# Designing a minibinder against phosphopantetheine adenylyltransferase

The target is phosphopantetheine adenylyltransferase from an unclassified member of the Sphingobacteriales.

Target sequence: MTERIAVFPGSFDPITVGHIDLIERSLSIFDKVIVAIGINSQKQGYFPVDQRMKWLKELFGGNAQITVASYEGLTVDFCLQHNAKCIIRGVRNAADFDYERTIALLNTSMQSEVETILLPSAPQYSHISSTIVRELIRYKGNFSHLVPDCVTRDAT

Starting binder: SSNSKKLEAALMFVIRIAVKMLDRYRADDDDDDDDDVLDFARRLLEDVEEILDYAHNRLDKKGVEMLRAELKDVKKKFGISDDDLDDDDQ

Predicted structure:
């Protein structure tokens, strides 16, 4: 009961080097981190969920401190099901902060036991997003420096 | 009633934040450089709708109907489709 467990939720569509940096940094704070894909059945991602899960498992499967999962429903309910008292999110800029603060307040209103911790992105990653990666893929631009090798391998 | 009304008020407040952001960009409707803020407002609206889908049993039925009607009106007013959602990758 003293183990510090956090959930890092996201679409990871695809996972980027910015995500990896944040996830790795979160392990200095928490004993375990659950990297979790939230599934919305009414919104199809760019990559199939199975593909996104495969990438996460390839990247993190060898680390005993990291669990890879997917879930439907509220993130705070998933947190309680897994004895995680914290949600971790990254913030790249002021707009991210305003969004994430607003969502953190909603999450606390739904479940007061779950807190949100916001980690600032390192400066070199502040303009990296899955949206930019997806656009580069669509228009055949070079995206390999924004993502891990497994994403480059499978997305080309 | 207290937890139910608290969540209802929080969701309506988030909708109002999103509307204020969309109103600013509607008035300045030629500037693509503000797309991150517009995408932020759209994400807030979709998150509220998603919470309603998964947490409606934590709200009064009339509260859910009111919030869904407000979301529908806002989406119609600003021409928002479900495909406009931004990525939450950080």
């Amino acid at each position: 009961m003293t183990e510090r467990i956090a959930v890092f939720p996201g679409s990871f569509d695809p996972i980027t080097v910015g995500h990896i940096d944040l996830i790795e940094r979160s392990l200095s704070i928490f004993d375990k981190v659950i990297v979790a894909i939230g599934i919305n059945s009414q919104k199809q991602g760019y990559f199939p969920v199975d593909q996104r899960m495969k990438w996460l498992k390839e990247l993190f499967g060898g680390n005993a401190q990291i669990t890879v999962a997917s879930y439907e429903g509220l993130t705070v309910d998933f947190c309680l099901q897994h004895n995680a008292k914290c949600i971790i999110r990254g913030v790249r800029n002021a707009a991210d902060f305003d969004y994430e603060r607003t969502i953190a307040l909603l999450n606390t209103s739904m479940q007061s036991e779950v807190e949100t911790i916001l980690l600032p992105s390192a400066p070199q990653y502040s303009h990296i997003s899955s949206t930019i990666v997806r656009e580069l893929i669509r228009y055949k631009g070079n995206f390999s420096h924004l993502v891990p090798d497994c994403v480059t391998r499978d997305a080309t | 009633s207290s937890n139910s009304k608290k969540l209802e008020a929080a969701l309506m407040f988030v909708i109002r934040i999103a509307v204020k952001m969309l109103d600013r960009y509607r008035a300045d409707d030629d500037d693509d450089d503000d797309d991150d803020v517009l995408d932020f407002a759209r994400r807030l609206l979709e998150d509220v709708e998603e919470i309603l889908d998964y947490a409606h049993n934590r709200l009064d039925k009339k509260g859910v109907e009111m919030l869904r009607a407000e979301l529908k009106d806002v989406k119609k007013k600003f021409g928002i489709s479900d495909d406009d959602l931004d990525d939450d990758d950080q």

All structures and binding effects here are computed estimates that only experiments could confirm.

## The first helix and the tail

The first mutant, L7R, is predicted to stabilize the complex. In the binder's first helix, Leu7 simply rests against the target's Met110. Arginine keeps that contact, reaches Ser109, and hydrogen-bonds to the backbone of both residues. Backbone carbonyls near the end of a helix often lack partners, which may explain why a long hydrogen-bond donor suits this spot. L7R becomes the incumbent, the design to beat.

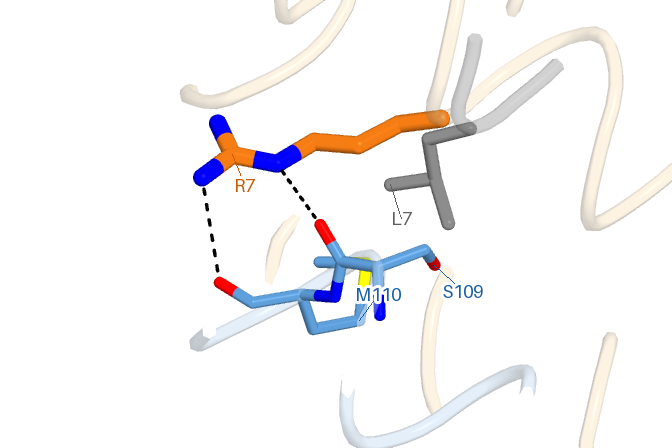
L7R beside Ser109 and Met110, with the old side chain gray, the new one orange and target residues blue. Each close-up shows one of several predicted models, with close polar atoms joined by dashes; only those that persist from model to model count as bonds in the text.

With F40M/Q90N, predicted affinity increases. In the second helix, methionine keeps Phe40's contacts with the target's Asp96 and Tyr99 but gives up Ala95. At the tip of the tail, Gln90 has no stable partner in the incumbent, whereas the shorter asparagine hydrogen-bonds to the target's Arg92, Glu100 and Gly90 backbone. Those bonds could explain the gain, though the replacements are not tested separately. Both are kept.

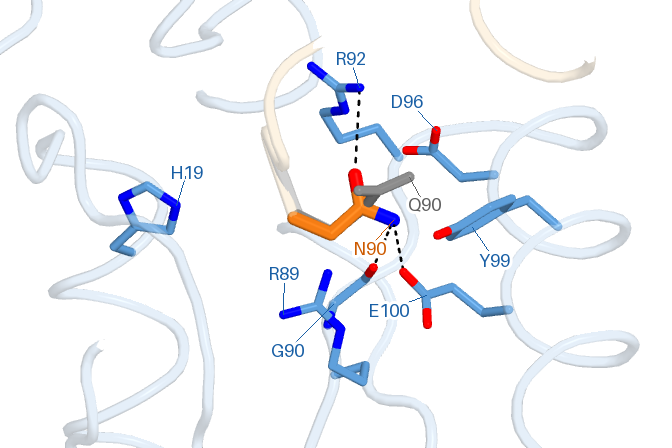
Q90N among the target's Gly90, Arg92 and Glu100.

Computed binding goes up for V37Y/D39R/D88N. Val37, in the second helix, makes no lasting contact, but tyrosine reaches the target's Ala95 and hydrogen-bonds to Asp98. Arg39 only grazes the target's Thr131. In the tail, neutralizing Asp88 gives up a salt bridge to the target's Arg89 but also removes a negative charge near Glu100. Either the added reach or the reduced repulsion may help, and all three replacements join the incumbent.

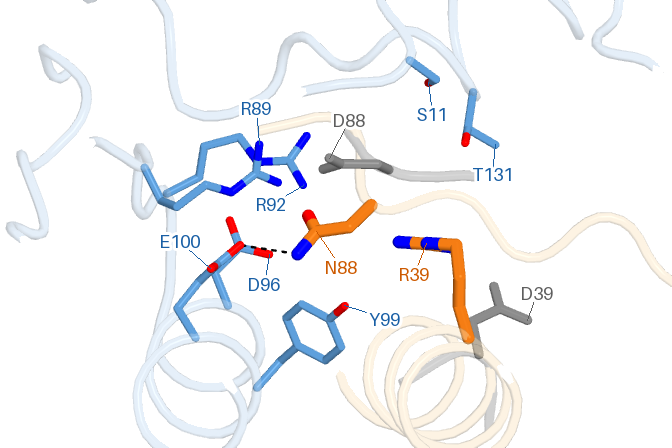
D88N and D39R, with the target's Arg89, Glu100 and Thr131.

## The surface around Thr102 and Leu106

V14L is predicted to destabilize the complex sharply. Val14, in the first helix, sits against the target's Thr102 and Leu106, while leucine touches only Thr102. The binder also loses the Arg7 hydrogen bond to Met110, the Tyr37 bond to Asp98, and Leu44's contact with Thr102. The longer side chain probably fits poorly here and disturbs its neighbors, so the incumbent stands.

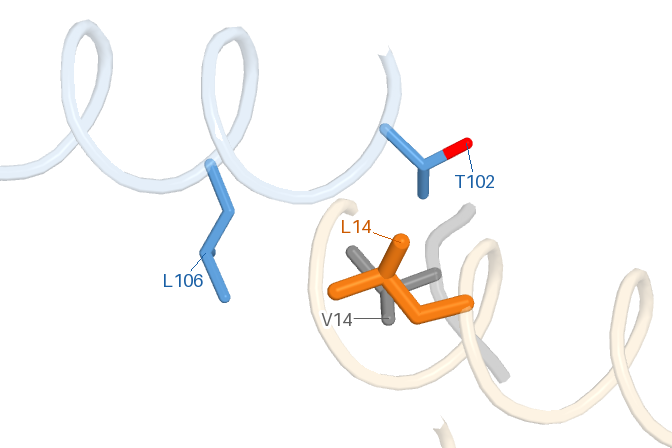
V14L facing the target's Thr102 and Leu106.

For V14T/M40S, predicted affinity is higher. Threonine has nearly valine's shape and preserves contact with both target residues, Thr102 and Leu106. Ser40 lets go of the target's Ala95 but stays against Tyr99, which the binder's Asp47 now also packs against. Small side chains may let the helices settle more comfortably, although neither replacement can be credited alone. This mutant is the new incumbent.

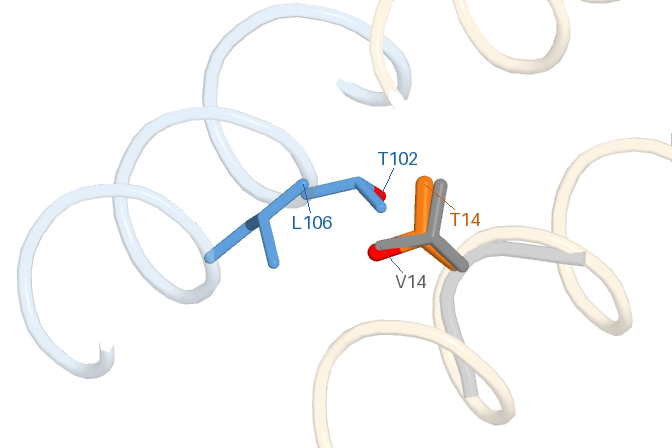
V14T next to the target's Thr102 and Leu106.

T14Q/D47W/I51W is predicted to diminish binding severely. In the incumbent, Thr14 meets the target's Thr102 and Leu106, Asp47 hydrogen-bonds to Tyr99 and touches Ile103, and Ile51 nestles against Leu74, Leu106 and Met110. The mutant cannot be placed reliably on the target, so its contacts are unknown. Enlarging three central side chains at once plausibly overcrowds the interface, and the replacements are dropped.

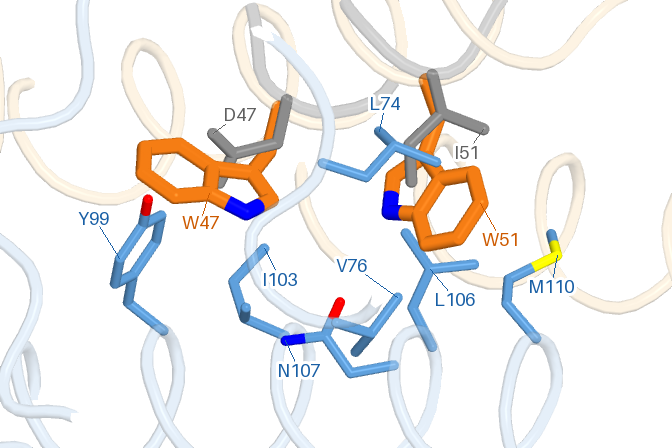
I51W and D47W, with the target's Leu74, Tyr99, Ile103, Leu106 and Met110.

## The rim and the acidic tail

D36N/D86N/D87V leaves predicted affinity about the same. Asp36, in the second helix, hydrogen-bonds to the target's Asn93, whereas asparagine only skims Asn93 and Ala95. In the tail, Asp86 loses a faint contact with the target's Lys43, and position 87 has no regular partner before or after. These charges seem to matter little as a group, and the incumbent is retained.

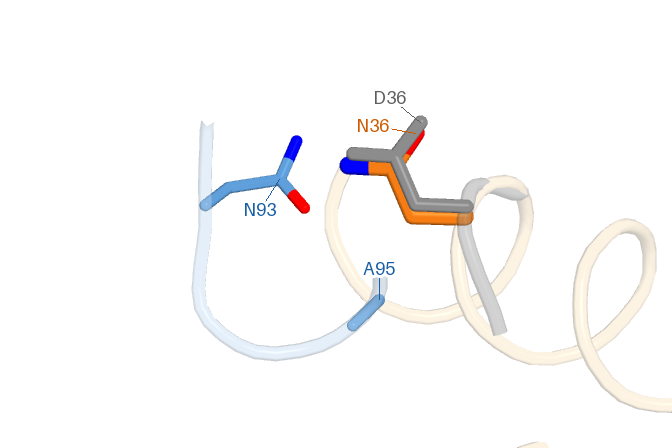
D36N near the target's Asn93 and Ala95.

Computed binding hardly moves with I17V/Y54M/D86N. In the first helix, valine meets the target's Thr102 just as Ile17 does. In the second, methionine keeps Tyr54's contact with the target's Gly73 and adds Leu74, while Asn86 stays on the fringe. The binder's Thr14, however, loses Leu106. Gains and losses may cancel, and nothing is carried forward.

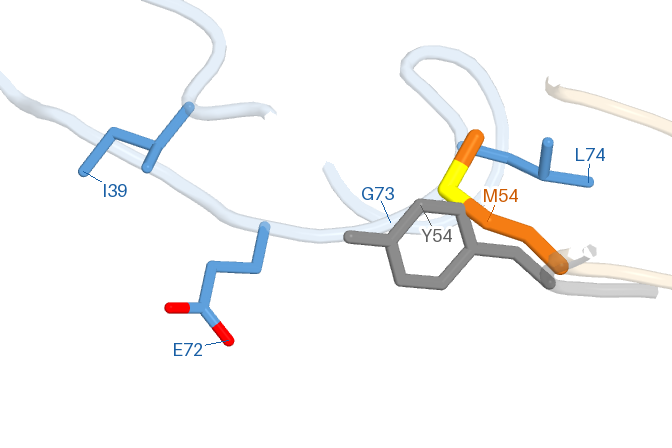
Y54M beside the target's Gly73 and Leu74.

Predicted affinity decreases with R7H/N88Y. Histidine still touches the target's Met110 but makes neither of arginine's backbone hydrogen bonds, probably because it is too short. Tyr88 leans on the target's Lys43, where Asn88 has no consistent contact. The lost bonds are a likely cause, in keeping with L7R, though the tyrosine could contribute. The incumbent stays.

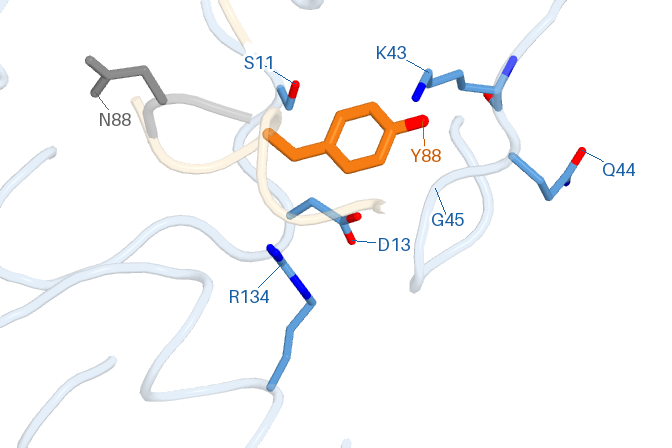
N88Y near the target's Lys43, with the old binder laid onto the new pose.

M21H/R39H/A55V is predicted to destabilize the complex. Met21, in the first helix, lies across the target's Asp98 and Tyr99, but histidine retains only Asp98, and the binder's Tyr37 loses its hold on that residue. His39 gives up a marginal contact with the target's Thr131, and Val55 meets Leu74 as alanine does. Disruption around Asp98 and Tyr99 may be responsible, and the mutant is set aside.

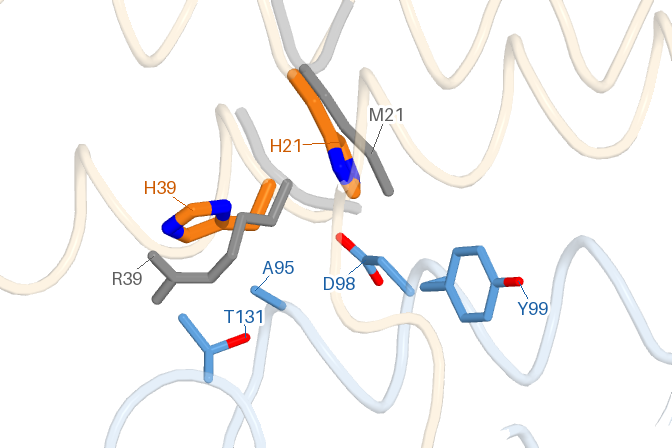
M21H and R39H, with the target's Asp98, Tyr99 and Thr131.

For D29P/Y54M, predicted affinity is essentially unchanged. Position 29, in a binder loop, does not engage the target with either residue. Met54 again adds the target's Leu74 to Gly73, and again the binder's Thr14 slips off Leu106. Tyrosine and methionine appear similarly acceptable at 54, so the incumbent holds.

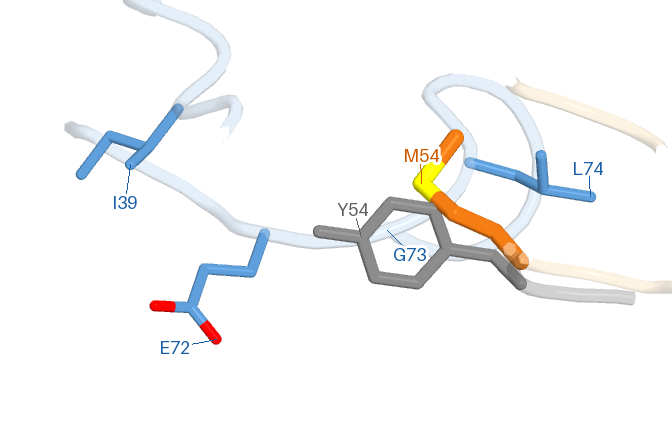
Y54M with the target's Glu72, Gly73 and Leu74.

## The helix faces and the tail's tip

Computed binding goes down steeply with L11H/R43K/N90V. His11 still touches the target's Leu106, but offers this oily side chain a polar ring in place of leucine. Lys43, like Arg43, lies against the target's Tyr99. Asn90 by now only brushes the target's Arg89, and valine brushes Arg138 instead. The binder's Arg7 loses Met110 and Thr14 loses Leu106, suggesting that the first helix is unseated, perhaps by the histidine. None of the three is kept.

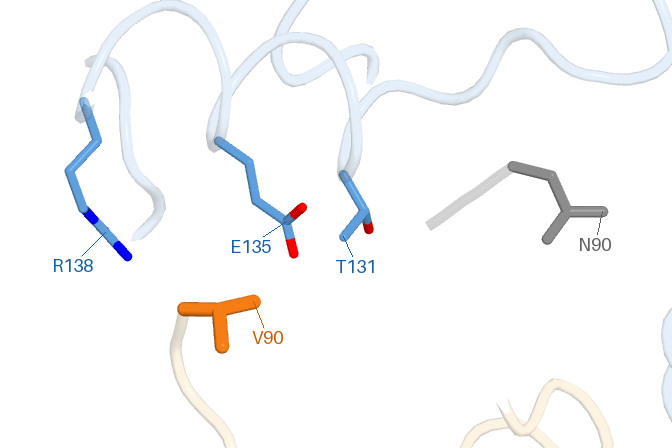
N90V near the target's Arg138, with the old binder laid onto the new pose.

With M21P/D89Y, predicted affinity is much lower. Proline loses Met21's contacts with the target's Asp98 and Tyr99 and, lacking a backbone NH, may distort the first helix. In the tail, Tyr89 trades aspartate's hydrogen bond to the target's Thr131 for a glancing contact with Arg138. The whole binder shifts position, and either replacement could be the cause. The incumbent remains.

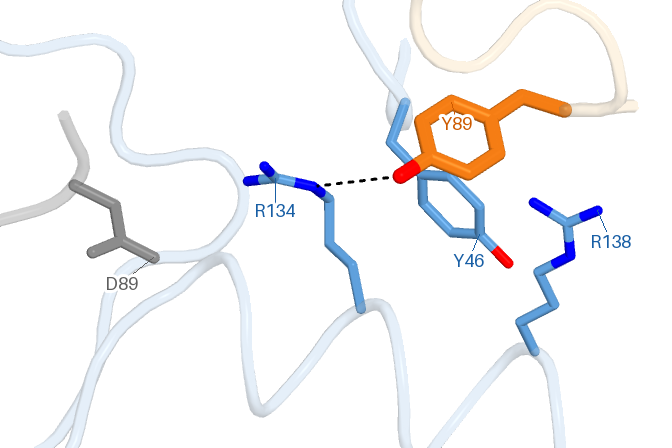
D89Y near the target's Arg134 and Arg138, with the old binder laid onto the new pose.

I17V/D47N makes little difference to computed binding. Val17 again reaches the target's Thr102. Asn47 keeps aspartate's hydrogen bond to Tyr99 and its contact with Ile103, though it no longer packs against the tyrosine, and the binder's Tyr37 loses Asp98. Position 47 seems to need a hydrogen-bonding group more than a charge. Neither replacement is adopted.

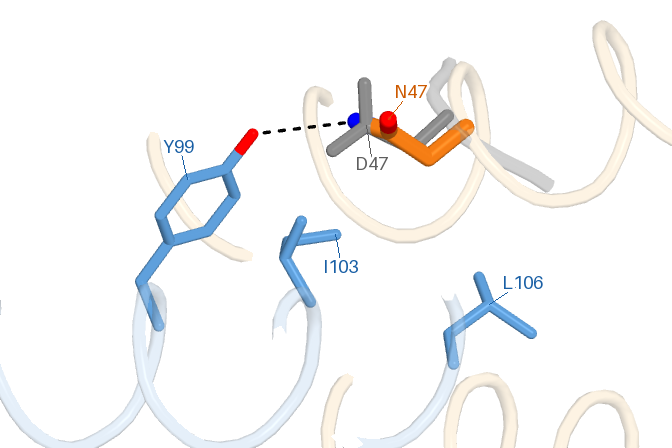
D47N facing the target's Tyr99 and Ile103.

## The first helix and the periphery

Predicted affinity stays roughly level with A10I/T14S. Ala10 touches the target's Leu106, and the larger isoleucine reaches Leu105 too. Serine at 14 holds Leu106 but loses Thr102, which the binder's Ile17 also lets go. Added bulk at one position may offset the loss a turn away, and the incumbent is unchanged.

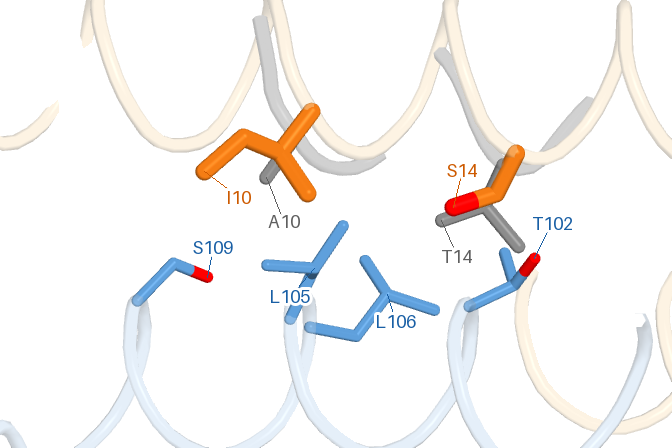
A10I and T14S, with the target's Thr102, Leu105 and Leu106.

F13H has no clear effect on computed binding. Phe13, in the first helix, makes only fleeting contact with the target's Arg101 and Leu105, and histidine has no persistent partner. This ring probably contributes little to the interface, and the replacement is not kept.

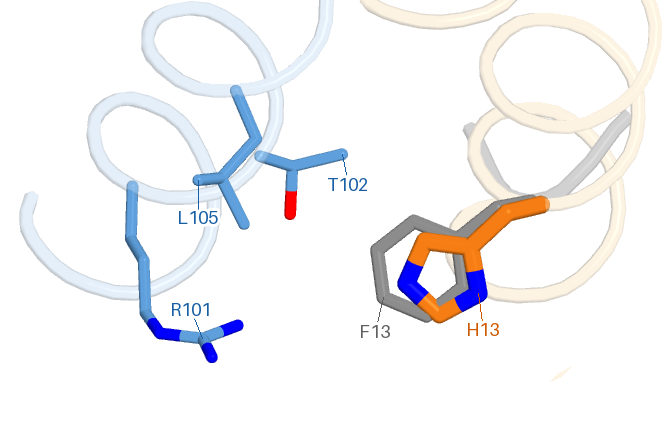
F13H near the target's Arg101 and Leu105.

G63D leaves predicted affinity about where it is. The position lies in the binder's third helix, and neither glycine nor aspartate engages the target, so the added charge presumably has little to act on. The incumbent carries on.

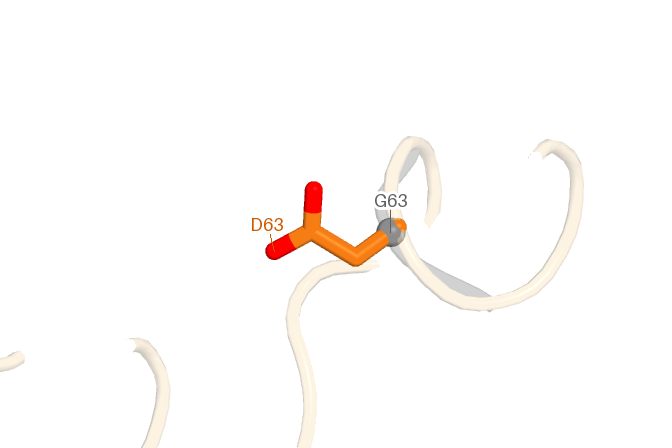
G63D, with no target residue close enough to be drawn.

## The assembled interface

The best design is the incumbent established by V14T/M40S, carrying L7R/V14T/V37Y/D39R/M40S/D88N/Q90N in all. Its predicted affinity is far higher than the starting binder's, and its interface is modelled with confidence.

Final binder: SSNSKKREAALMFTIRIAVKMLDRYRADDDDDDDDDYLRSARRLLEDVEEILDYAHNRLDKKGVEMLRAELKDVKKKFGISDDDLDDNDN

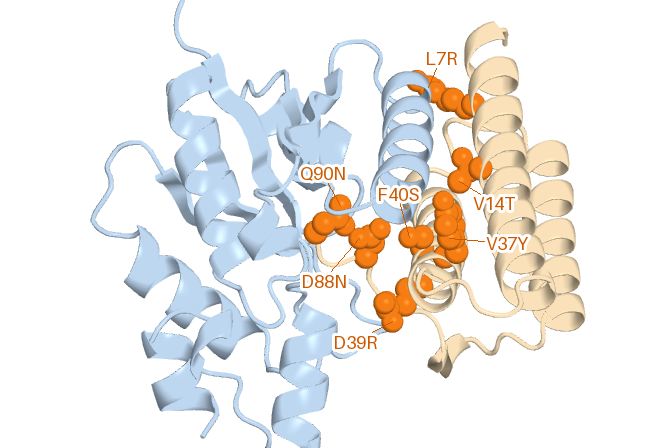
The final complex, with the target pale blue, the binder pale orange and side chains that differ from the start as orange spheres.

The predictions favor two helices laid against the target's surface from Asp98 to Met110. On the first, they favor a long hydrogen-bond donor at 7, where arginine reaches the backbone of the target's Ser109 and Met110. Leucine at 11 provides a nonpolar partner for Leu106, a compact threonine or valine at 14 fits against Thr102 and Leu106, and flexible methionine at 21 spans Asp98 and Tyr99.

On the second helix, the favored design uses tyrosine at 37 to reach the target's Asp98. It surrounds Tyr99 with a small Ser40, Arg43, Leu44 and a hydrogen-bonding aspartate at 47, where asparagine also seems acceptable. Aliphatic Ile51 covers the target's Leu74, Leu106 and Met110. In the tail, Asp89 hydrogen-bonds to Thr131, while positions 86 and 87 appear tolerant, as do 13, 29 and 63 elsewhere.

The clearest single replacement to avoid is leucine at 14. With less certainty, since they appear only in combinations, the predictions also disfavor glutamine at 14, tryptophans at 47 and 51, histidine at 7, 11 or 21, and proline at 21. Overall, they favor modest side chains in the center and longer ones that reach polar partners at the edges.